# Reshaping a minibinder for an Aha1-like domain

The starting design was a helical minibinder of 69 residues, modelled against an Activator of Hsp90 ATPase homologue 1/2-like C-terminal domain-containing protein from unclassified Chloroflexota.

Target sequence: MAVETKVIERVITIDAPPATVFRLLTDPAQYVRWKGKLAELEPQPGGKFRVEFASTKDIAAGKYVEVIRDRRVVFTWGWEGNEMVPPGSSTVEIDLEPTGSGTRLRLVHRGLPDGAVTSHTEGWDYFLPRLVDVGAGREPREAPEAEAKR

Starting binder: SSFLFDEFAGEGGVILFILARRAMREYPGVDPEEIAAKAKEIYRSSPDADDAEIYRRLMAWAEEEERRQ

Predicted starting complex, target first:
Amino acid sequence: MAVETKVIERVITIDAPPATVFRLLTDPAQYVRWKGKLAELEPQPGGKFRVEFASTKDIAAGKYVEVIRDRRVVFTWGWEGNEMVPPGSSTVEIDLEPTGSGTRLRLVHRGLPDGAVTSHTEGWDYFLPRLVDVGAGREPREAPEAEAKR
Amino acid sequence: SSFLFDEFAGEGGVILFILARRAMREYPGVDPEEIAAKAKEIYRSSPDADDAEIYRRLMAWAEEEERRQ
């Protein structure tokens, strides 16, 4: 029986050159400016991908599959201790293309079980705008609701 | 990080934070602290539920709670 899996796809534009965006994706100190609290990133095939979010019990982990400087990053994704989405069980593909003075970023997240697609879609919709902000030299947005009711 | 992000550090982590935050945006008539508390209650009481089931329960509760006002 075929298992149907949904794919998350997002395209964003970042007002920074591809090299800057690439560092935000692969340098631990840059990564945590938009996503997570601590990152251990070894951006080469087989290298570690590990990001601690809320606590030491809240860790996304996988391995890099493909890294092409300033152009492409592919790594596997899952959650330490999670039986439904264990480390390595899904794949994130990110492509960078120069566009004018900025970068077009395409993200594809494949292999999530159906029960995890909505949560990870909402997660990317929370974090990708923060990446756009940091790439443009702005402070990352936190909570749009905090500025509600004008 | 945000106040709500740290609040979920002991329960559900960033994913539960994301789901609760979505419910807060969809149902602004419900106290955000009540949504956060309900999300944790659902998470605690449903150890075998996937994210979609937790989300579904939270959204159904929040909709009814907002309607009650």

The binder's second helix lay along the target helix running from T118 to F127, with binder V14 and I15 reaching target W79. On one side, the first helix met target K37, F53 and A54. On the other, the start of the fourth helix met target G115 and S119.

All structures and effects on binding here came from prediction, not from laboratory measurement. Each mutant carried swaps in the binder and was compared with the baseline, the best design up to that point.

## 1. I18F, R22K and D48S

Binder I18 rested on target E122, G123 and Y126, R22 formed a salt bridge with target E122, and D48 grazed target M84. The mutant ranked lower. F18 additionally reached target F127, while K22 lost the bridge and binder F5 slipped off target K37 and F53. The larger ring may have crowded the interface, though no swap was tested separately.

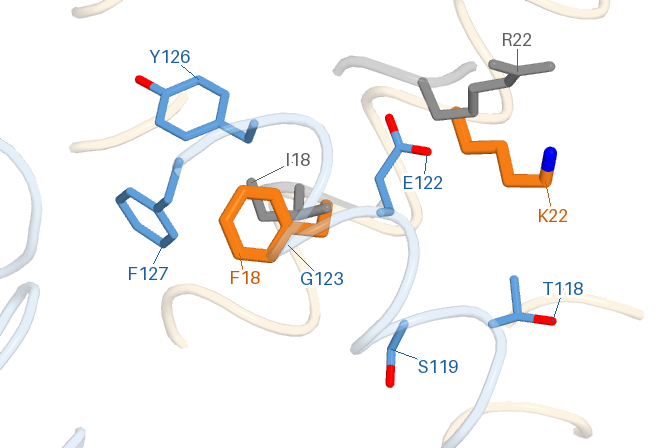
I18F and R22K near target E122, G123, Y126 and F127, with old side chains gray, new ones orange and target residues blue. The close-ups each come from a single predicted structure, whose polar contacts are dashed; the text follows the consensus of the predictions, so the two can differ.

## 2. F17I

The ring of binder F17 lay against target Y126. With isoleucine there, predicted affinity decreased sharply. No reliable pose emerged, but a short, branched side chain probably could not replace the broad contact between two aromatic rings.

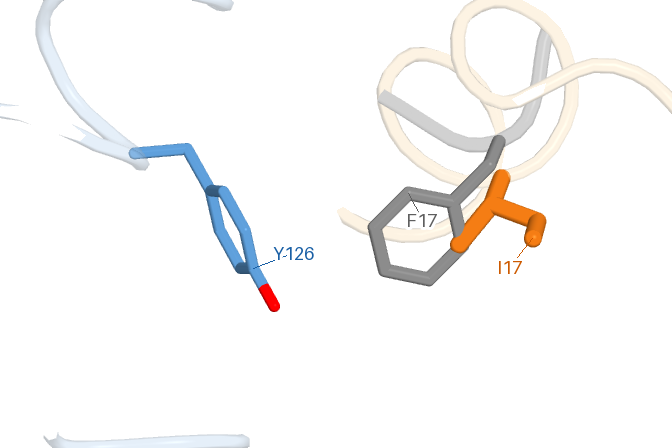
F17I beside target Y126, overlaid on the earlier design's pose.

## 3. L19H, R22L and A49L

Binder L19 touched target S119, R22 paired with target E122, and A49 brushed target M84. Together, the swaps scored far below the baseline. The model could not place this binder with confidence. Losing either the charge pair or the nonpolar leucine at position 19 could have contributed.

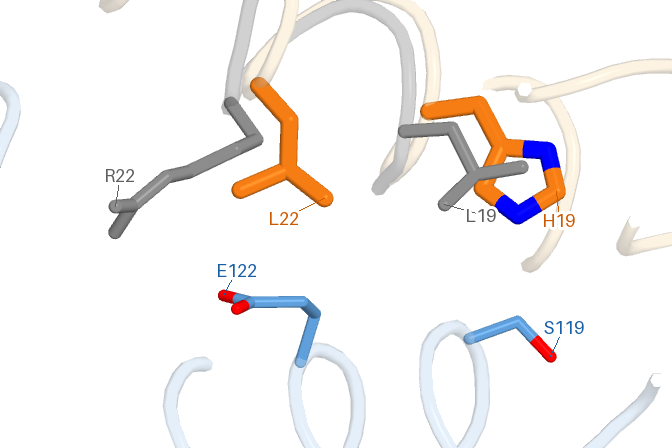
R22L and L19H near target S119 and E122.

## 4. F5M

In the first helix, binder F5 leaned on target K37, F53 and A54. Methionine ranked higher and entered the baseline. It kept target F53 and A54 and exchanged K37 for F127, suggesting that a flexible, nonpolar chain reached this aromatic patch more easily than a rigid ring.

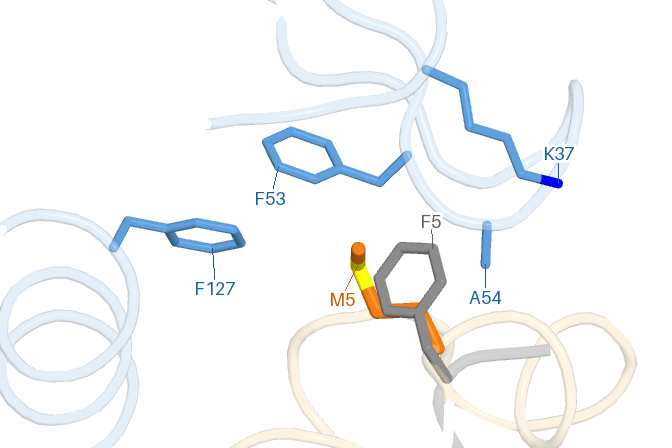
F5M among target K37, F53, A54 and F127.

## 5. F3W

Binder F3, also in the first helix, had no consistent contact with the target. The ranking was essentially unchanged, so the swap was left out. Tryptophan only skimmed target E145, apparently too lightly to matter.

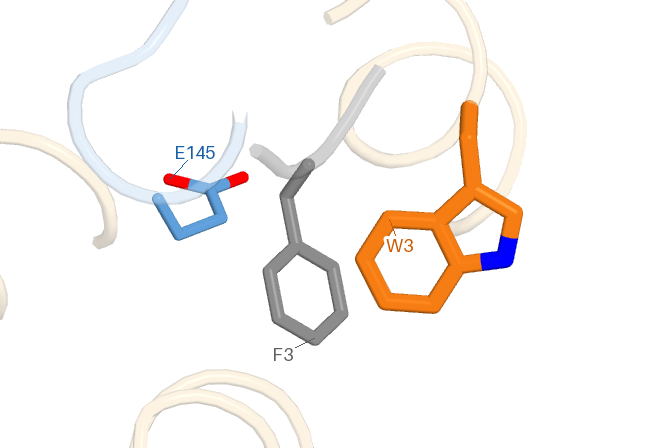
F3W near target E145, with the old binder overlaid on the new pose.

## 6. D50T

Binder D50 sat in the loop before the fourth helix, against target M84 and G115. Threonine was expected to hurt binding badly. It retained target M84 but lost G115. Its branching close to the backbone may have disturbed the turn that presented the next residues to the target.

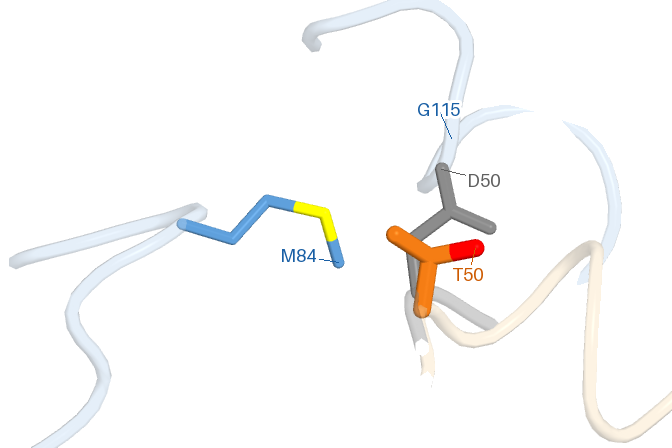
D50T beside target M84 and G115.

## 7. Y55F

From the fourth helix, binder Y55 pressed on target T118. Removing its hydroxyl increased predicted affinity, and F55 joined M5 in the baseline. The ring still touched target T118, so the contacts did not explain the gain. Perhaps the hydroxyl had been partly buried without a good partner.

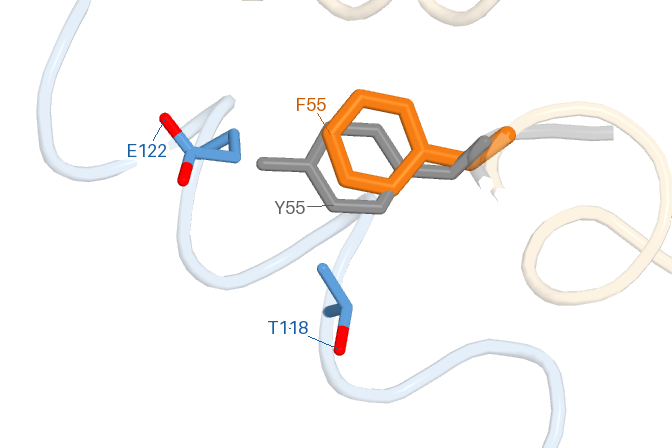
Y55F near target T118 and E122.

## 8. A9D

Binder A9, in the loop between the first two helices, touched target A54. The aspartate mutant ranked worse. It kept that contact and even added a hydrogen bond to target S55. One possible cost was bringing a negative charge toward the loop carrying target D58.

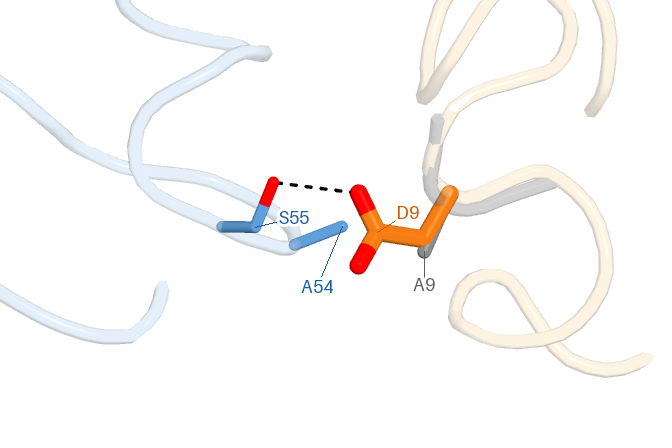
A9D beside target A54 and S55.

## 9. D50N

This swap put an amide on binder D50, the loop residue against target M84 and G115. It scored about level with the baseline, and aspartate stayed. Asparagine preserved both contacts. Since the two side chains have nearly the same shape, geometry seemed to matter more here than charge.

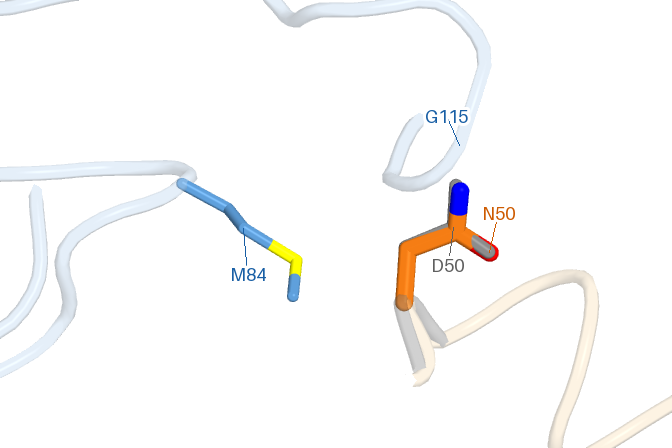
D50N beside target M84 and G115.

## 10. L19N

Binder L19 extended from the second helix onto target S119. Predicted affinity decreased steeply with asparagine. There was no dependable pose to inspect. Asparagine is polar and a poor helix former, so it may have undermined both the packing and the helix itself.

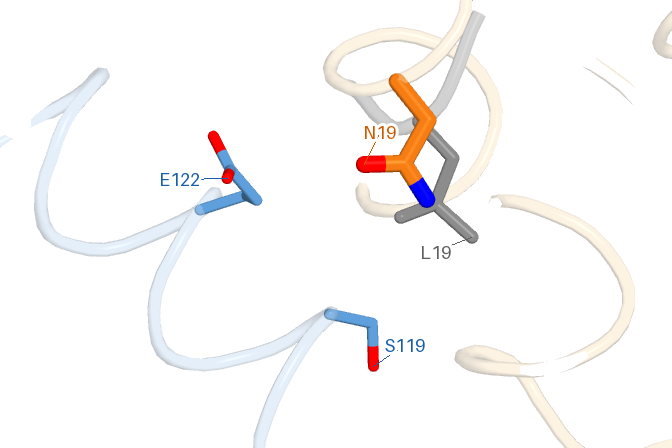
L19N near target S119 and E122.

## 11. R21D

Binder R21 lay on target Y126 and made a salt bridge with target E145. Reversing the charge ranked lower. Aspartate lost the bridge and only brushed target Y126 and A143. With target E142 and E145 nearby, repulsion plausibly added to the cost.

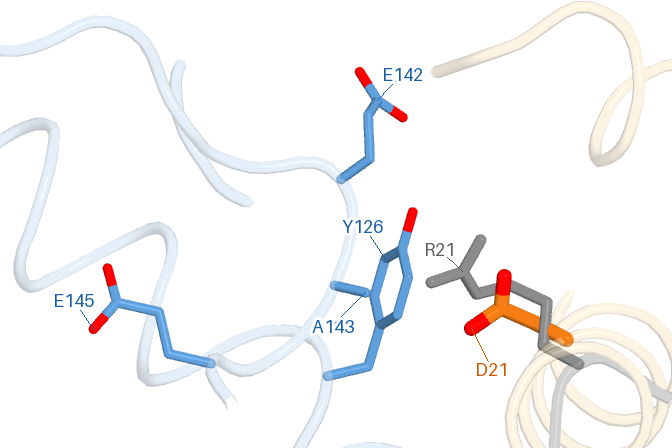
R21D near target Y126, E142, A143 and E145.

## 12. D50E

Here binder D50, against target M84 and G115, was lengthened by one carbon. The mutant fell far below the baseline in score. Glutamate kept both contacts, leaving no obvious cause. Taken with threonine and asparagine, the result suggested that the turn needed a side chain shaped like aspartate, whatever its charge.

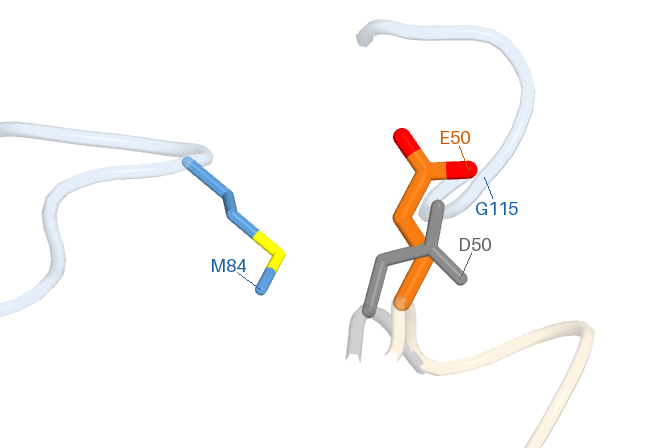
D50E beside target M84 and G115.

## 13. M5Y, F55K and R57K

Binder M5 touched target F53, A54 and F127, F55 touched target T118, and R57 had no lasting target contact. This combination ranked much worse. The pose moved: Y5 exchanged target F127 for K37, K55 left target T118 to pair with E122, and binder L19 came off target S119. The new salt bridge apparently could not make up for the disrupted packing.

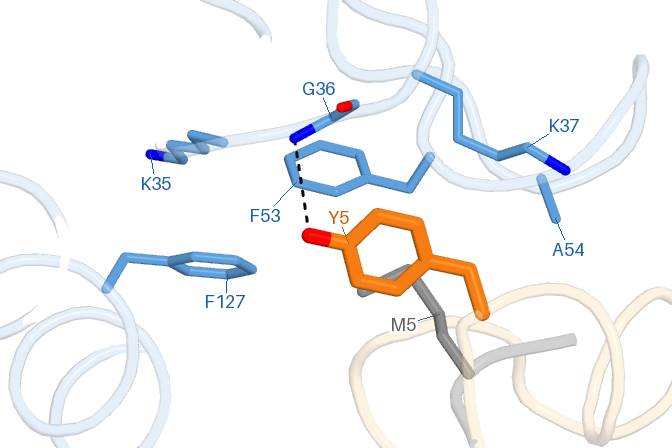
M5Y near target K37, F53, A54 and F127.

## 14. F3W, R21V and A52D

Binder F3 lacked a regular partner, R21 met target Y126 and E145, and A52 hydrogen-bonded to target G115 backbone to backbone. The ranking hardly moved, and none of the swaps was kept. W3 reached target A146, V21 touched target A143, and D52 preserved the backbone bond. Either the lost salt bridge was dispensable or gains elsewhere offset it.

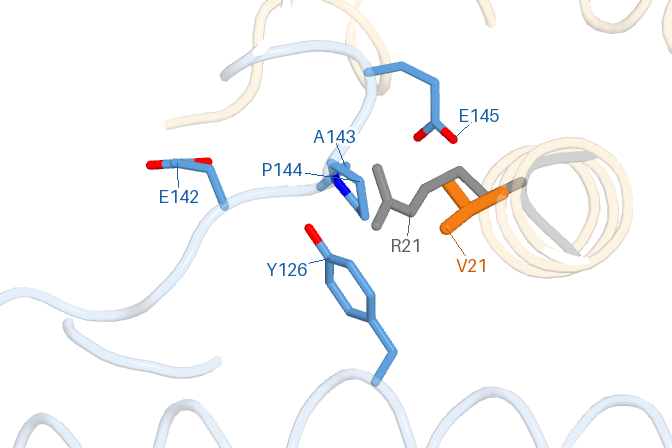
R21V near target Y126, A143 and E145.

## 15. F3W, I18V and A52D

Again binder F3 had no regular partner and A52 bonded to target G115, while I18 lay on target E122, G123 and Y126. The mutant ranked higher, and all three swaps passed into the baseline. W3 touched target A146 and K149, and D52 kept the backbone bond. V18 released target Y126, which binder M5 now reached, and binder I15 gained target H120. A smaller residue over target G123 may have allowed a closer fit, but the gain belonged to the combination.

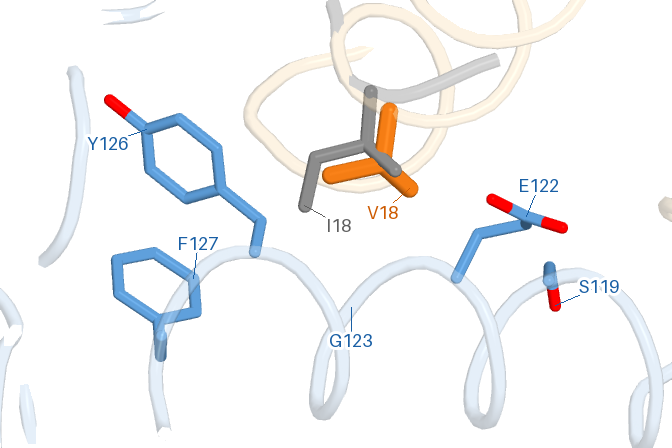
I18V near target E122, G123, Y126 and F127.

## 16. I15N, L19Q and P32L

Binder I15 nestled against target W79, S119 and H120, L19 rested on target S119, and P32 grazed target E145. These swaps were expected to hurt considerably. N15 lost target H120, Q19 scarcely reached S119, and L32 skimmed K149. Binder V14 also lost its backbone hydrogen bond to target D58. Polar amides in the middle of a nonpolar face were the likely problem, in keeping with L19N.

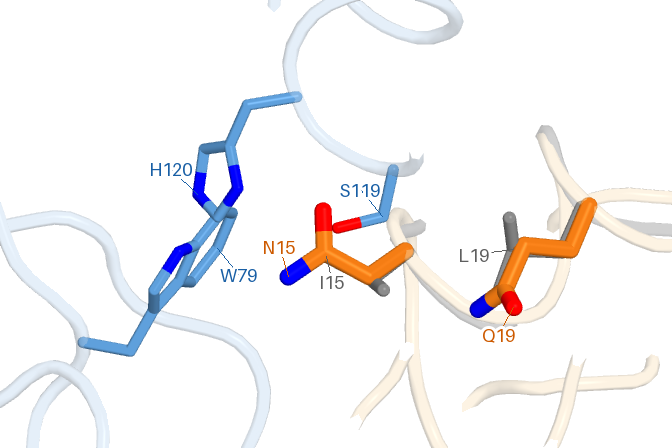
I15N and L19Q near target W79, S119 and H120.

## 17. M5Y, D51L and D52L

Binder M5 now lay on target Y126 and F127. Binder D51 and D52 both made backbone hydrogen bonds to target G115, and D51 also bonded to target S119. The mutant scored far below the baseline. Y5 touched only target A54, L51 lost all steady contact, and L52 stayed against G115 without its bond. Losing this polar anchor probably mattered, although the tyrosine could have shared the blame.

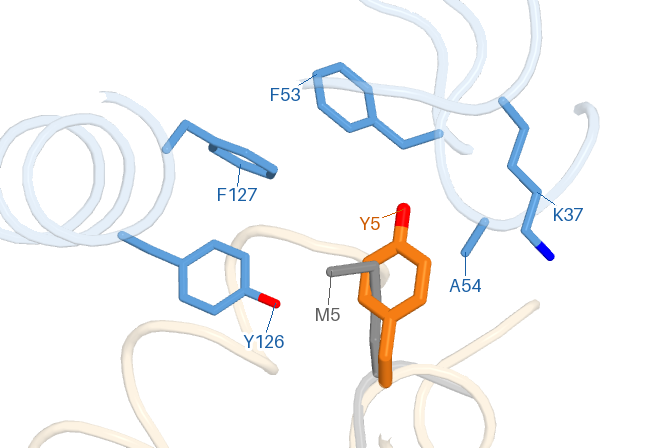
M5Y near target F53, A54, Y126 and F127.

## What the target asked of a binder

The best design came from mutant 15. It carried F3W, F5M, I18V, A52D and Y55F, and it ranked far above the start, with a confidently predicted interface.

Final binder: SSWLMDEFAGEGGVILFVLARRAMREYPGVDPEEIAAKAKEIYRSSPDADDDEIFRRLMAWAEEEERRQ

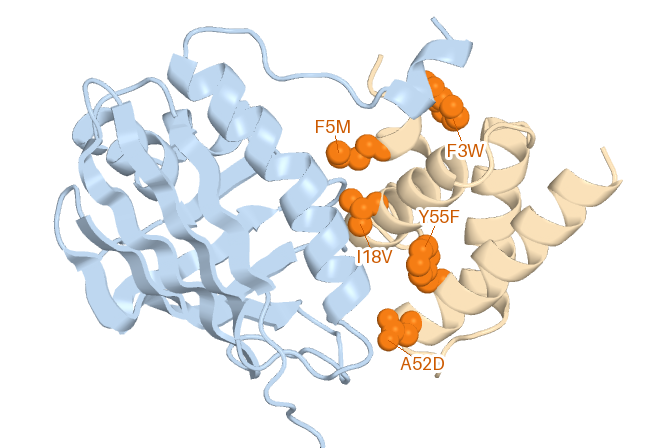
The final complex, with the target pale blue, the binder pale orange and side chains that differ from the start as orange spheres.

The predictions favored a nonpolar face on the binder's second helix: V14 and I15 against target W79, aromatic F17 on Y126, and L19 on S119. Flexible methionine at binder position 5 suited target F127, and phenylalanine at 55 suited target T118. Compact V18 over target G123, W3 near target A146 and K149, and D52 were favored only as a group.

Around that core, the preferred design held target G115 through the backbone of binder residues 51 and 52, with D51 also bonding to target S119 and aspartate or asparagine fitting position 50. Binder D6, R21, R22 and E33 paired with target K37, E145, E122 and K149, respectively, although R21 could be replaced in one combination.

The predictions argued against isoleucine at binder position 17, asparagine at 19, aspartate at 9 or 21, and threonine or glutamate at 50. Tyrosine at 5, phenylalanine at 18, amides at 15 and leucines at 51 and 52 were suspect too, but appeared only alongside other swaps.